The target was a GIY-YIG nuclease family protein from Bacillaceae.

Target sequence: MYGWLVTDAMIKSSDVGKKGWRTGLPDRGIYRFYNSDGELLYIGWSTVLLERILEHIRGRSSNSKEFHHEISTILITAAKNFDNVFKYNKNVDDVEKLMVRALNPKYNKVFKKGYSNKRKPWK

Starting nanobody sequence: QVQLVESGGGLVQAGGSLRLSCAASGFTISSASAYWYRQAPGKEREWVAAIYRRKDEKRYADSVKGRFTISRDNAKNTVYLQMNSLKPEDTAVYYCNVLGFAGDVPLQEYWGQGTQVTVSA

Predicted structure:
Amino acid sequence: MYGWLVTDAMIKSSDVGKKGWRTGLPDRGIYRFYNSDGELLYIGWSTVLLERILEHIRGRSSNSKEFHHEISTILITAAKNFDNVFKYNKNVDDVEKLMVRALNPKYNKVFKKGYSNKRKPWK
Amino acid sequence: QVQLVESGGGLVQAGGSLRLSCAASGFTISSASAYWYRQAPGKEREWVAAIYRRKDEKRYADSVKGRFTISRDNAKNTVYLQMNSLKPEDTAVYYCNVLGFAGDVPLQEYWGQGTQVTVSA
Repeated sequence: MYGWLVTDAMIKSSDVGKKGWRTGLPDRGIYRFYNSDGELLYIGWSTVLLERILEHIRGRSSNSKEFHHEISTILITAAKNFDNVFKYNKNVDDVEKLMVRALNPKYNKVFKKGYSNKRKPWK
Repeated sequence: QVQLVESGGGLVQAGGSLRLSCAASGFTISSASAYWYRQAPGKEREWVAAIYRRKDEKRYADSVKGRFTISRDNAKNTVYLQMNSLKPEDTAVYYCNVLGFAGDVPLQEYWGQGTQVTVSA
């Protein structure tokens, strides 16, 4: 069973950036963005997860420029949930690739079924 | 006690039909979004269908369009996947996934344990 089945936190986009919003949240892992209807918009990975989420919500990321206004719900899976799945060859692309292919988010362009991966989805 | 329980899987010949059920207890699916995924042996889990919490909008993977229908029965607190014209390629464990809300407030993500569907040639 892959670690992405674990949800460590679920927060509203409207809470991002408010005083204390980072408290208790993991800062390394996978995030999933859903709109207010529950449609999965985007999946990403980050080692500075909370800063990356803030960039997306504020429209400061080219990866979410088209949809950042739609983001309503954010699900977080902490990196610790993946360490046992991806041994010494572990790569953020492998975890993200598996989740993007499995969940088919609306706006991810890389790692879609049939896509040859040459690009990391986050930096 | 919050649970999702899938049922309705089984062995069926190609061209046959099955209806999968995903029964929720401990929360109400009427304001939830629901999804079906499947995983064949040795393969990655893949998305099959979704029904969204508002407007009852539905989406399907290309491989199942026209053959599968997702629906919801709020009185029974259950999501269904009607599978028609089944092919051996549809053989997999099918998983129900639900994202629950109270109004616009996200509550919890739930996964079922899966139900096996086997389609013989």

All structures were computer models, and the effects on binding were predicted from them rather than measured.

## Round 1: Position 53

Swapping the binder's arginine 53 to valine left predicted affinity about the same. In CDR2, Arg53 had hydrogen-bonded to the backbone of target Ser36 and Asp37; valine kept only the packing against Asp37. A new bond from binder Tyr35 to target Leu40 may have compensated. The starting design remained the baseline.

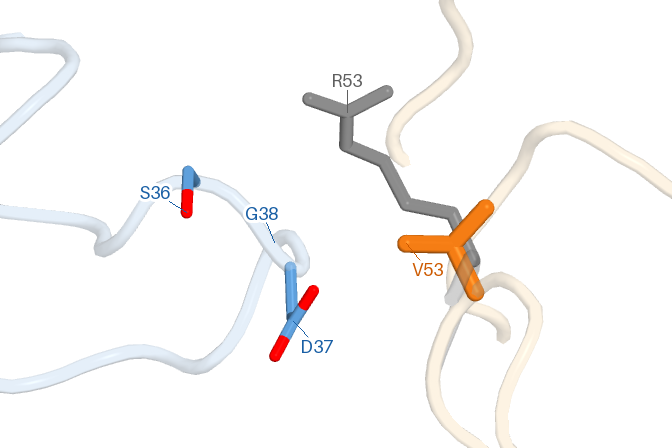
Arginine 53 (gray) to valine (orange), beside target Ser36, Asp37 and Gly38 (blue). These views use one predicted model apiece and draw its polar contacts as dashes; the description keeps to bonds found in a majority of the models.

## Round 2: Positions 52, 53, 59 and 106

Tyrosine 52 to arginine, arginine 53 to tryptophan, arginine 59 to tyrosine and proline 106 to serine together brought a large predicted loss. Binder Tyr52 and Arg53 had held the target's Ser36–Glu39 loop, while Pro106 lay against target Met10, Lys12 and Thr73. The variant could not be placed reliably, and no single swap could be blamed.

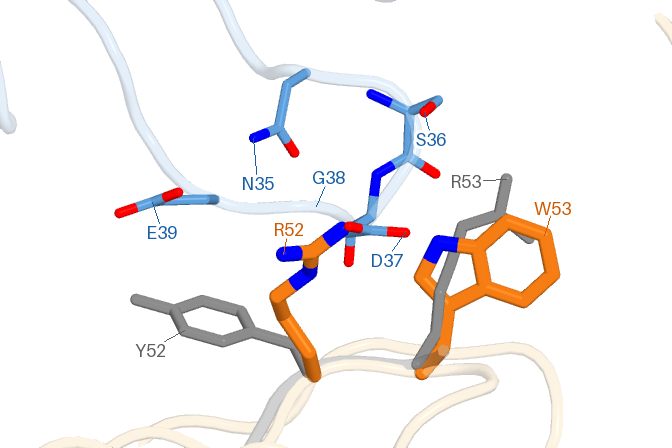
Tyrosine 52 to arginine and arginine 53 to tryptophan, overlaid on the baseline pose near target Asn35–Glu39.

## Round 3: Position 52

With tyrosine 52 to aspartate alone, the design ranked far lower and had no dependable pose. The binder's ring had rested on target Asp37, Gly38 and Glu39. Aspartate probably sacrificed that packing while bringing a negative charge toward two acidic side chains.

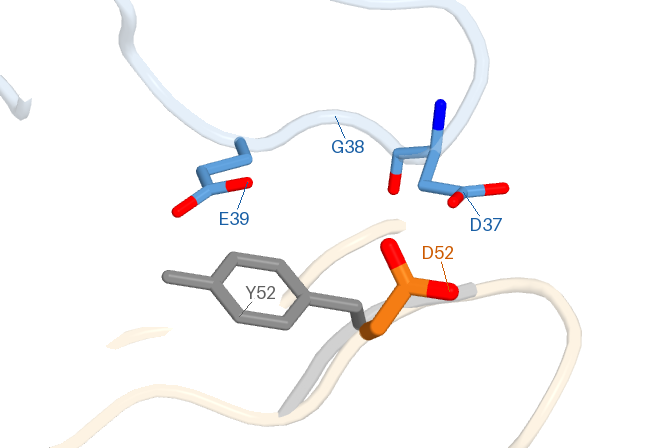
Tyrosine 52 to aspartate, overlaid on the baseline pose near target Asp37, Gly38 and Glu39.

## Round 4: Positions 33, 35, 52 and 59

Serine 33 to arginine, tyrosine 35 to arginine, tyrosine 52 to lysine and arginine 59 to methionine made the modelled interaction much weaker, and its geometry uncertain. In CDR1, Ser33 and Tyr35 had hydrogen-bonded to the backbone of target Asp37 and Gly38, respectively. Extra positive charge was apparently no substitute for a close fit to this acidic loop.

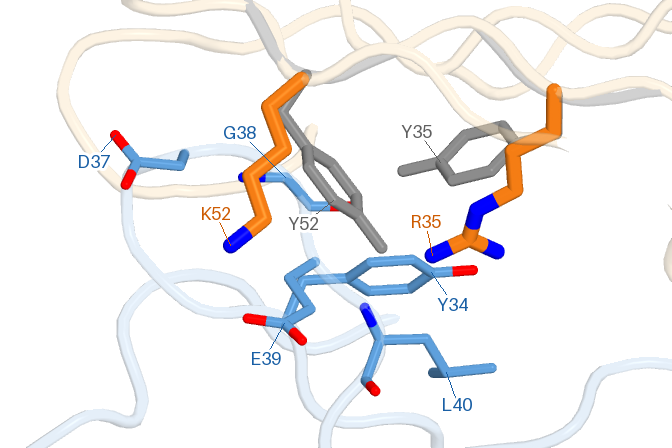
Tyrosine 35 to arginine and tyrosine 52 to lysine, overlaid on the baseline pose near target Asp37–Leu40.

## Round 5: Positions 35 and 109

Predicted affinity was far lower after tyrosine 35 to phenylalanine and glutamate 109 to lysine. Phenylalanine lacked the hydroxyl that had bonded to target Gly38. In CDR3, Glu109 had formed a salt bridge with target Arg32 and a hydrogen bond with Thr7, so lysine plausibly introduced repulsion. No trustworthy pose emerged, and either swap could have been responsible.

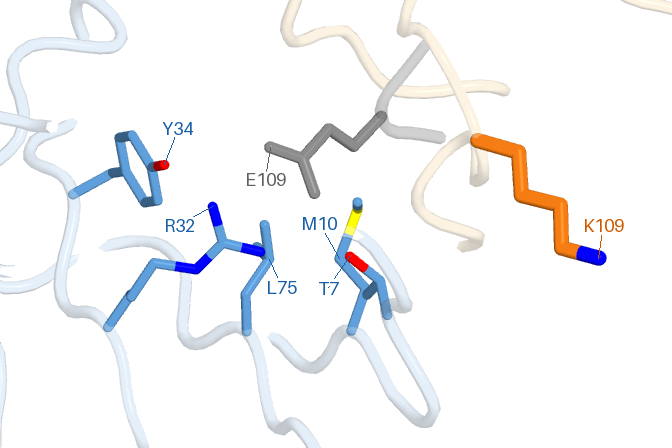
Glutamate 109 to lysine, overlaid on the baseline pose near target Thr7, Arg32 and Leu75.

## Round 6: Position 99

Changing leucine 99 to glutamate caused a large predicted loss. This CDR3 leucine had nestled against target Met10, Tyr34 and Leu75. The variant's placement was unresolved, but burying a carboxylate on such a nonpolar patch would be expected to carry a heavy cost in lost hydration.

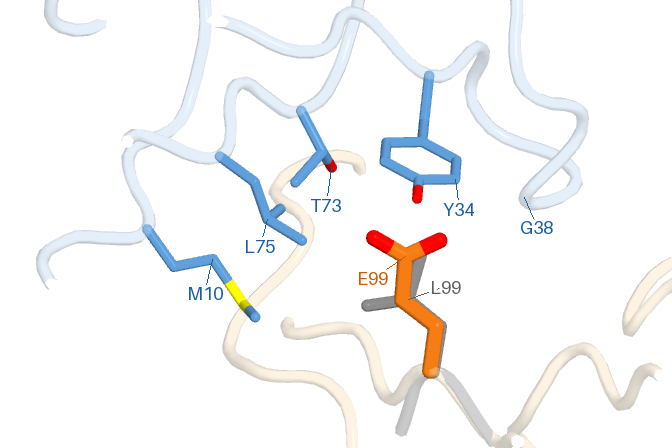
Leucine 99 to glutamate, overlaid on the baseline pose near target Met10, Tyr34 and Leu75.

## Round 7: Position 102

The binder's alanine 102 to glutamate swap left the ranking essentially unchanged. Neither side chain made lasting contact with the target, which probably explained why this CDR3 position tolerated a charge. The swap was not kept.

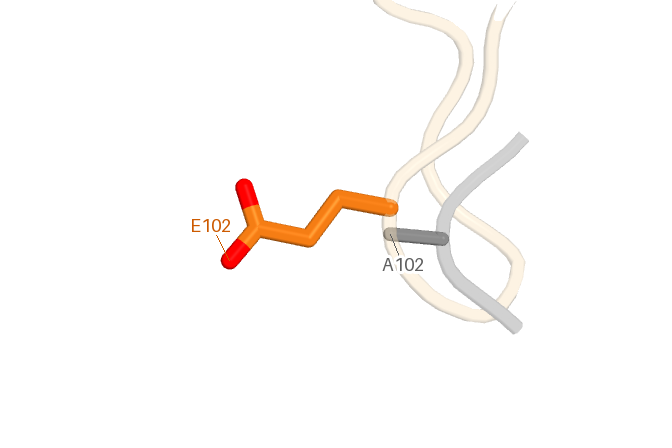
Alanine 102 to glutamate, with no target residue near enough to draw.

## Round 8: Positions 104 and 109

Aspartate 104 to asparagine with glutamate 109 to alanine ranked far lower and gave no reliable complex. Binder Asp104 had only grazed target Lys12, whereas Glu109 had engaged target Thr7, Arg32 and Leu75. Losing the glutamate seemed the likelier cause, though it was not tested alone.

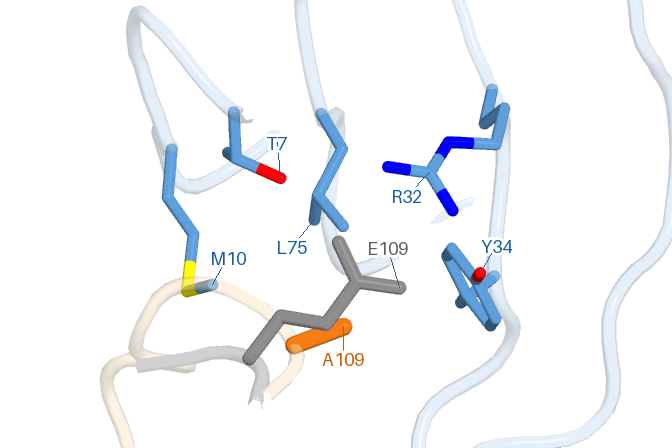
Glutamate 109 to alanine, overlaid on the baseline pose near target Thr7, Arg32 and Leu75.

## Round 9: Position 106

Changing proline 106 to leucine produced a large predicted gain. Proline had touched target Met10, Lys12 and Thr73; leucine kept Thr73 and reached Tyr34 and Leu75, probably covering that hydrophobic surface more fully. Binder Leu99 traded target Met10 and Leu75 for Gly38, binder Phe101 met target Ser36, and binder Tyr35 added a hydrogen bond to the backbone of target Leu40. This design became the baseline.

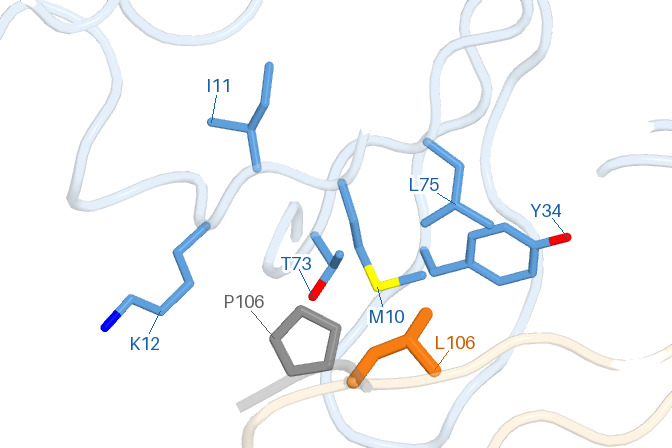
Proline 106 to leucine, beside target Met10, Lys12, Tyr34, Thr73 and Leu75.

## Round 10: Positions 52 and 104

Tyrosine 52 to leucine and aspartate 104 to threonine made the modelled interaction much weaker. Binder Leu52 still touched target Glu39 but lost Gly38, perhaps because a branched chain covered the backbone less well than a flat ring. Thr104 gave up the aspartate's contact with target Ser36, and binder Phe101 also left that loop. New packing elsewhere did not compensate.

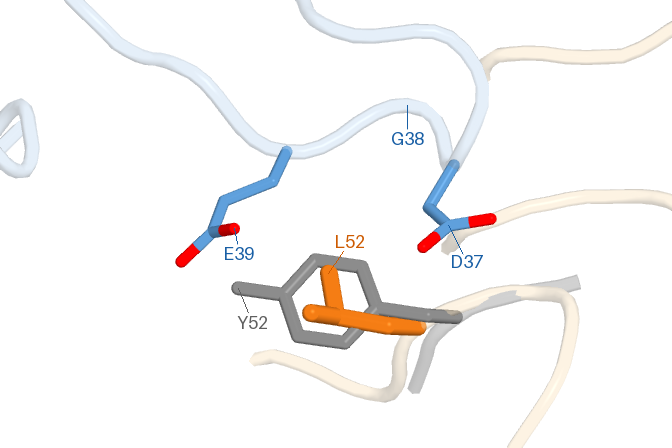
Tyrosine 52 to leucine, beside target Asp37, Gly38 and Glu39.

## Round 11: Positions 53 and 109

After arginine 53 to aspartate and glutamate 109 to tryptophan, predicted affinity was far lower and the pose indeterminate. The first swap put an acid where arginine had lain against target Asp37; the second removed the charge partner of target Arg32. Both plausibly spoiled the electrostatic match.

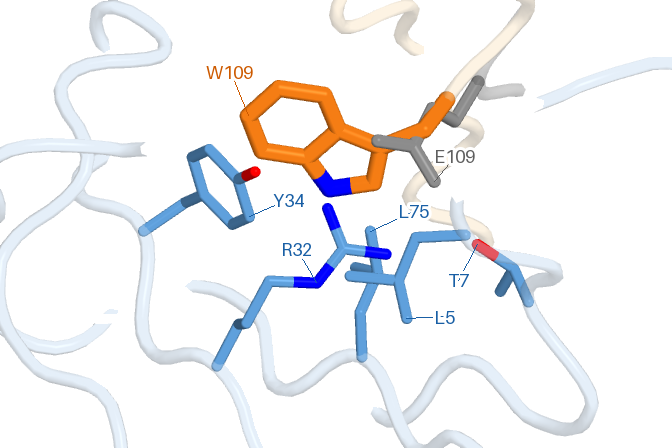
Glutamate 109 to tryptophan, overlaid on the baseline pose near target Thr7, Arg32 and Leu75.

## Round 12: Positions 53, 54, 101 and 106

Arginine 53 to tyrosine, arginine 54 to leucine, phenylalanine 101 to methionine and leucine 106 to proline ranked far lower, with no credible pose. Both binder arginines had engaged target Ser36 and Asp37, and Phe101 had leaned on target Ser36 and Gly38. Restoring proline reversed the swap from round 9 and probably explained part of the loss.

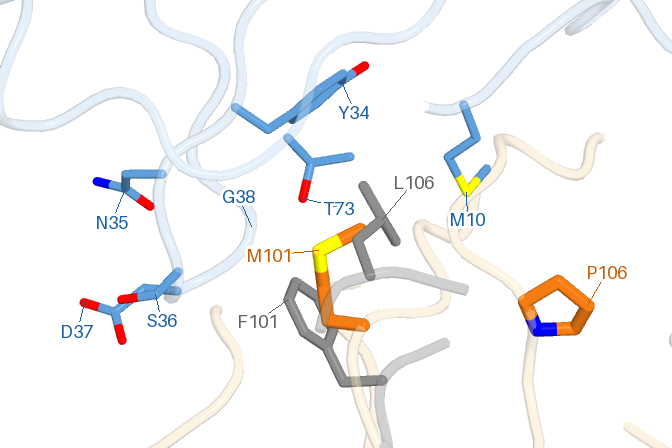
Phenylalanine 101 to methionine and leucine 106 to proline, overlaid on the baseline pose near target Tyr34–Gly38 and Thr73.

## Round 13: Position 35

Swapping tyrosine 35 to asparagine led to a large predicted loss. The binder's tyrosine had hydrogen-bonded to the backbone of target Gly38 and Leu40, while asparagine made no persistent contact. Although polar, it was presumably too short to span the gap.

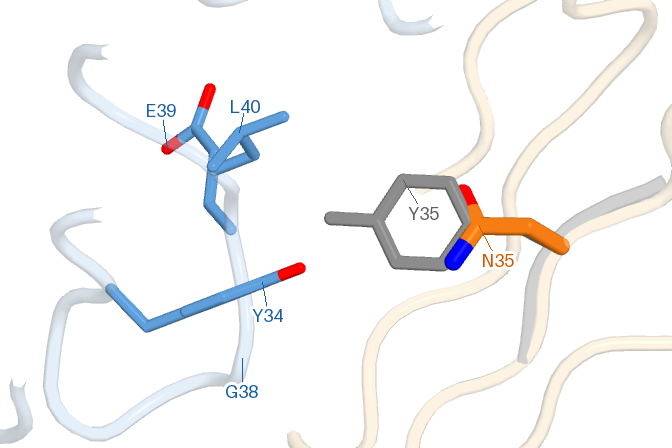
Tyrosine 35 to asparagine, beside target Tyr34, Gly38, Glu39 and Leu40.

## Round 14: Positions 52 and 57

With tyrosine 52 to phenylalanine and glutamate 57 to arginine, predicted affinity was higher. Binder Phe52 covered target Asp37, Gly38 and Glu39, suggesting that the ring mattered more than its hydroxyl. Glu57 had lacked a steady partner, but Arg57 formed salt bridges with target Asp37 and Glu39. Binder Arg54 exchanged its own bridge to Asp37 for a backbone hydrogen bond. The swaps' contributions could not be separated, and both entered the baseline.

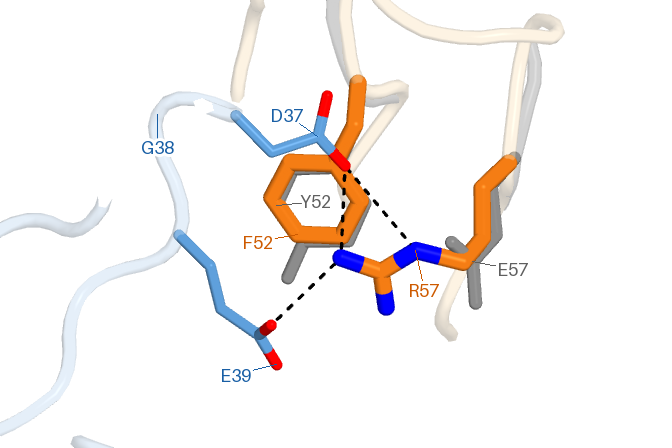
Tyrosine 52 to phenylalanine and glutamate 57 to arginine, beside target Asp37, Gly38 and Glu39.

## Round 15: Positions 54, 99, 101 and 107

Arginine 54 to tryptophan, leucine 99 to methionine, phenylalanine 101 to leucine and leucine 107 to phenylalanine left the modelled interaction much weaker. Binder Arg54 had hydrogen-bonded to target Ser36 and Asp37, Leu99 and Phe101 had pressed against target Gly38, and Leu107 had merely brushed target Met10. Without a dependable new pose, the cause remained open.

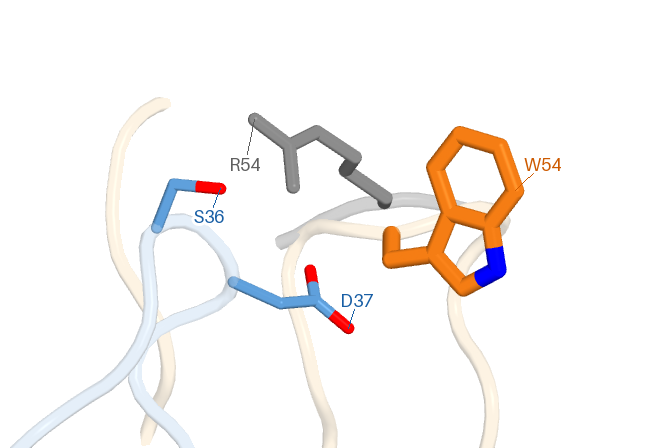
Arginine 54 to tryptophan, overlaid on the baseline pose near target Ser36 and Asp37.

## Round 16: Positions 105 to 108

Valine 105 to tyrosine, leucine 106 to isoleucine, leucine 107 to threonine and glutamine 108 to leucine together ranked higher. Binder Tyr105 kept valine's contact with target Lys12, adding packing against Ser72 and a hydrogen bond to Ser14. Ile106 stayed on target Tyr34 and Thr73 and gained a backbone hydrogen bond to the latter, as binder Asp104 did to target Ser72. Positions 107 and 108 still only skimmed target Met10, so the benefit plausibly arose at 105 and 106. All four swaps were carried forward.

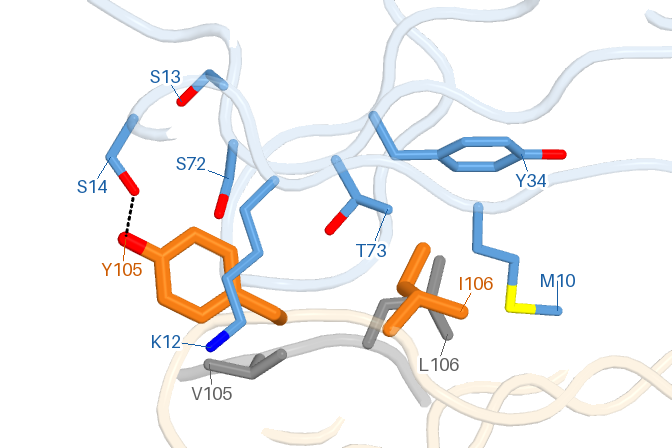
Valine 105 to tyrosine and leucine 106 to isoleucine, beside target Lys12, Ser14, Tyr34, Ser72 and Thr73.

## Round 17: Positions 35, 52, 53 and 57

Tyrosine 35 to phenylalanine, phenylalanine 52 to isoleucine, arginine 53 to isoleucine and arginine 57 to lysine gave a large predicted loss. Binder Phe35 lost the hydrogen bonds to target Gly38 and Leu40, and both isoleucines touched only target Asp37. Lys57, despite its charge, kept neither salt bridge. The damage was probably shared among the swaps.

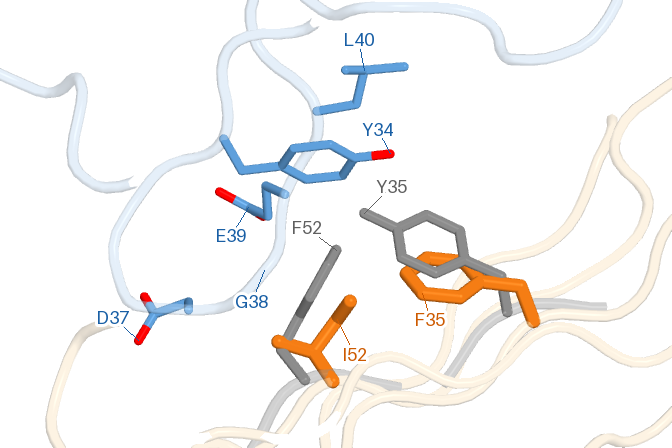
Phenylalanine 52 to isoleucine and tyrosine 35 to phenylalanine, beside target Tyr34 and Asp37–Leu40.

## Round 18: Position 106

Isoleucine 106 to histidine sharply lowered predicted affinity. Isoleucine's packing against target Tyr34 and Thr73 vanished, along with its backbone hydrogen bond, and histidine found no stable partner. The more polar ring appeared ill suited to this surface, and the baseline stood.

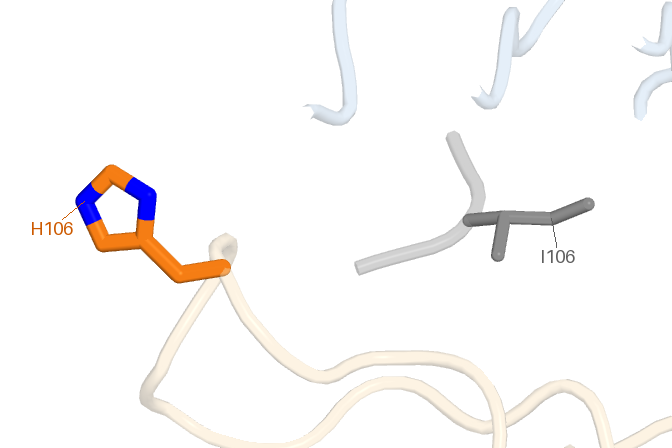
Isoleucine 106 to histidine, with the earlier binder overlaid on the new pose and no target residue near enough to draw.

## What the predictions favored

The best design came from round 16 and ranked far above the start, carrying Phe52, Arg57, Tyr105, Ile106, Thr107 and Leu108.

Final sequence: QVQLVESGGGLVQAGGSLRLSCAASGFTISSASAYWYRQAPGKEREWVAAIFRRKDRKRYADSVKGRFTISRDNAKNTVYLQMNSLKPEDTAVYYCNVLGFAGDYITLEYWGQGTQVTVSA

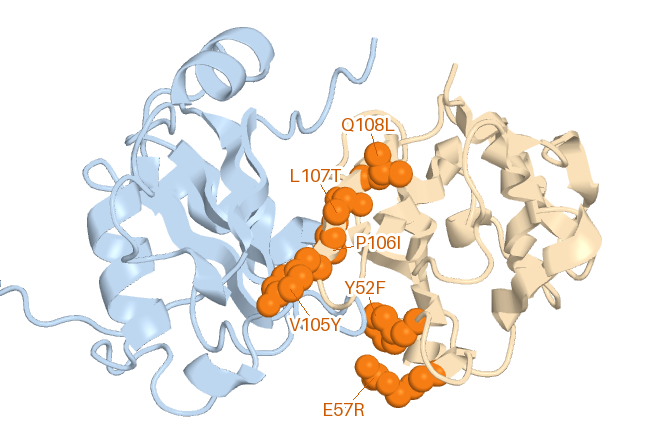
The final complex, with the target pale blue, the binder pale orange and the changed side chains as orange spheres.

At the target's Ser36–Leu40 loop, the predictions favored a binder with Tyr35 reaching the backbone, an aromatic ring at 52, and arginines at 54 and 57. Binder Ser33 and Arg53 added hydrogen bonds, although 53 tolerated valine. In CDR3, they favored leucine at 99 and leucine or isoleucine at 106 against target Tyr34, tyrosine at 105 toward target Ser14, and glutamate at 109 opposite target Arg32. Framework Tyr37, Glu44, Arg45, Trp47 and Trp111 contacted target Trp4 or the Leu98–Asn104 segment, but were never varied.

The clearest things to avoid were an acid at binder position 52 or 99, a short polar residue at 35, and histidine or proline at 106. Combined swaps also argued, less directly, against aliphatic or basic residues at 52 and against removing the negative charge at 109.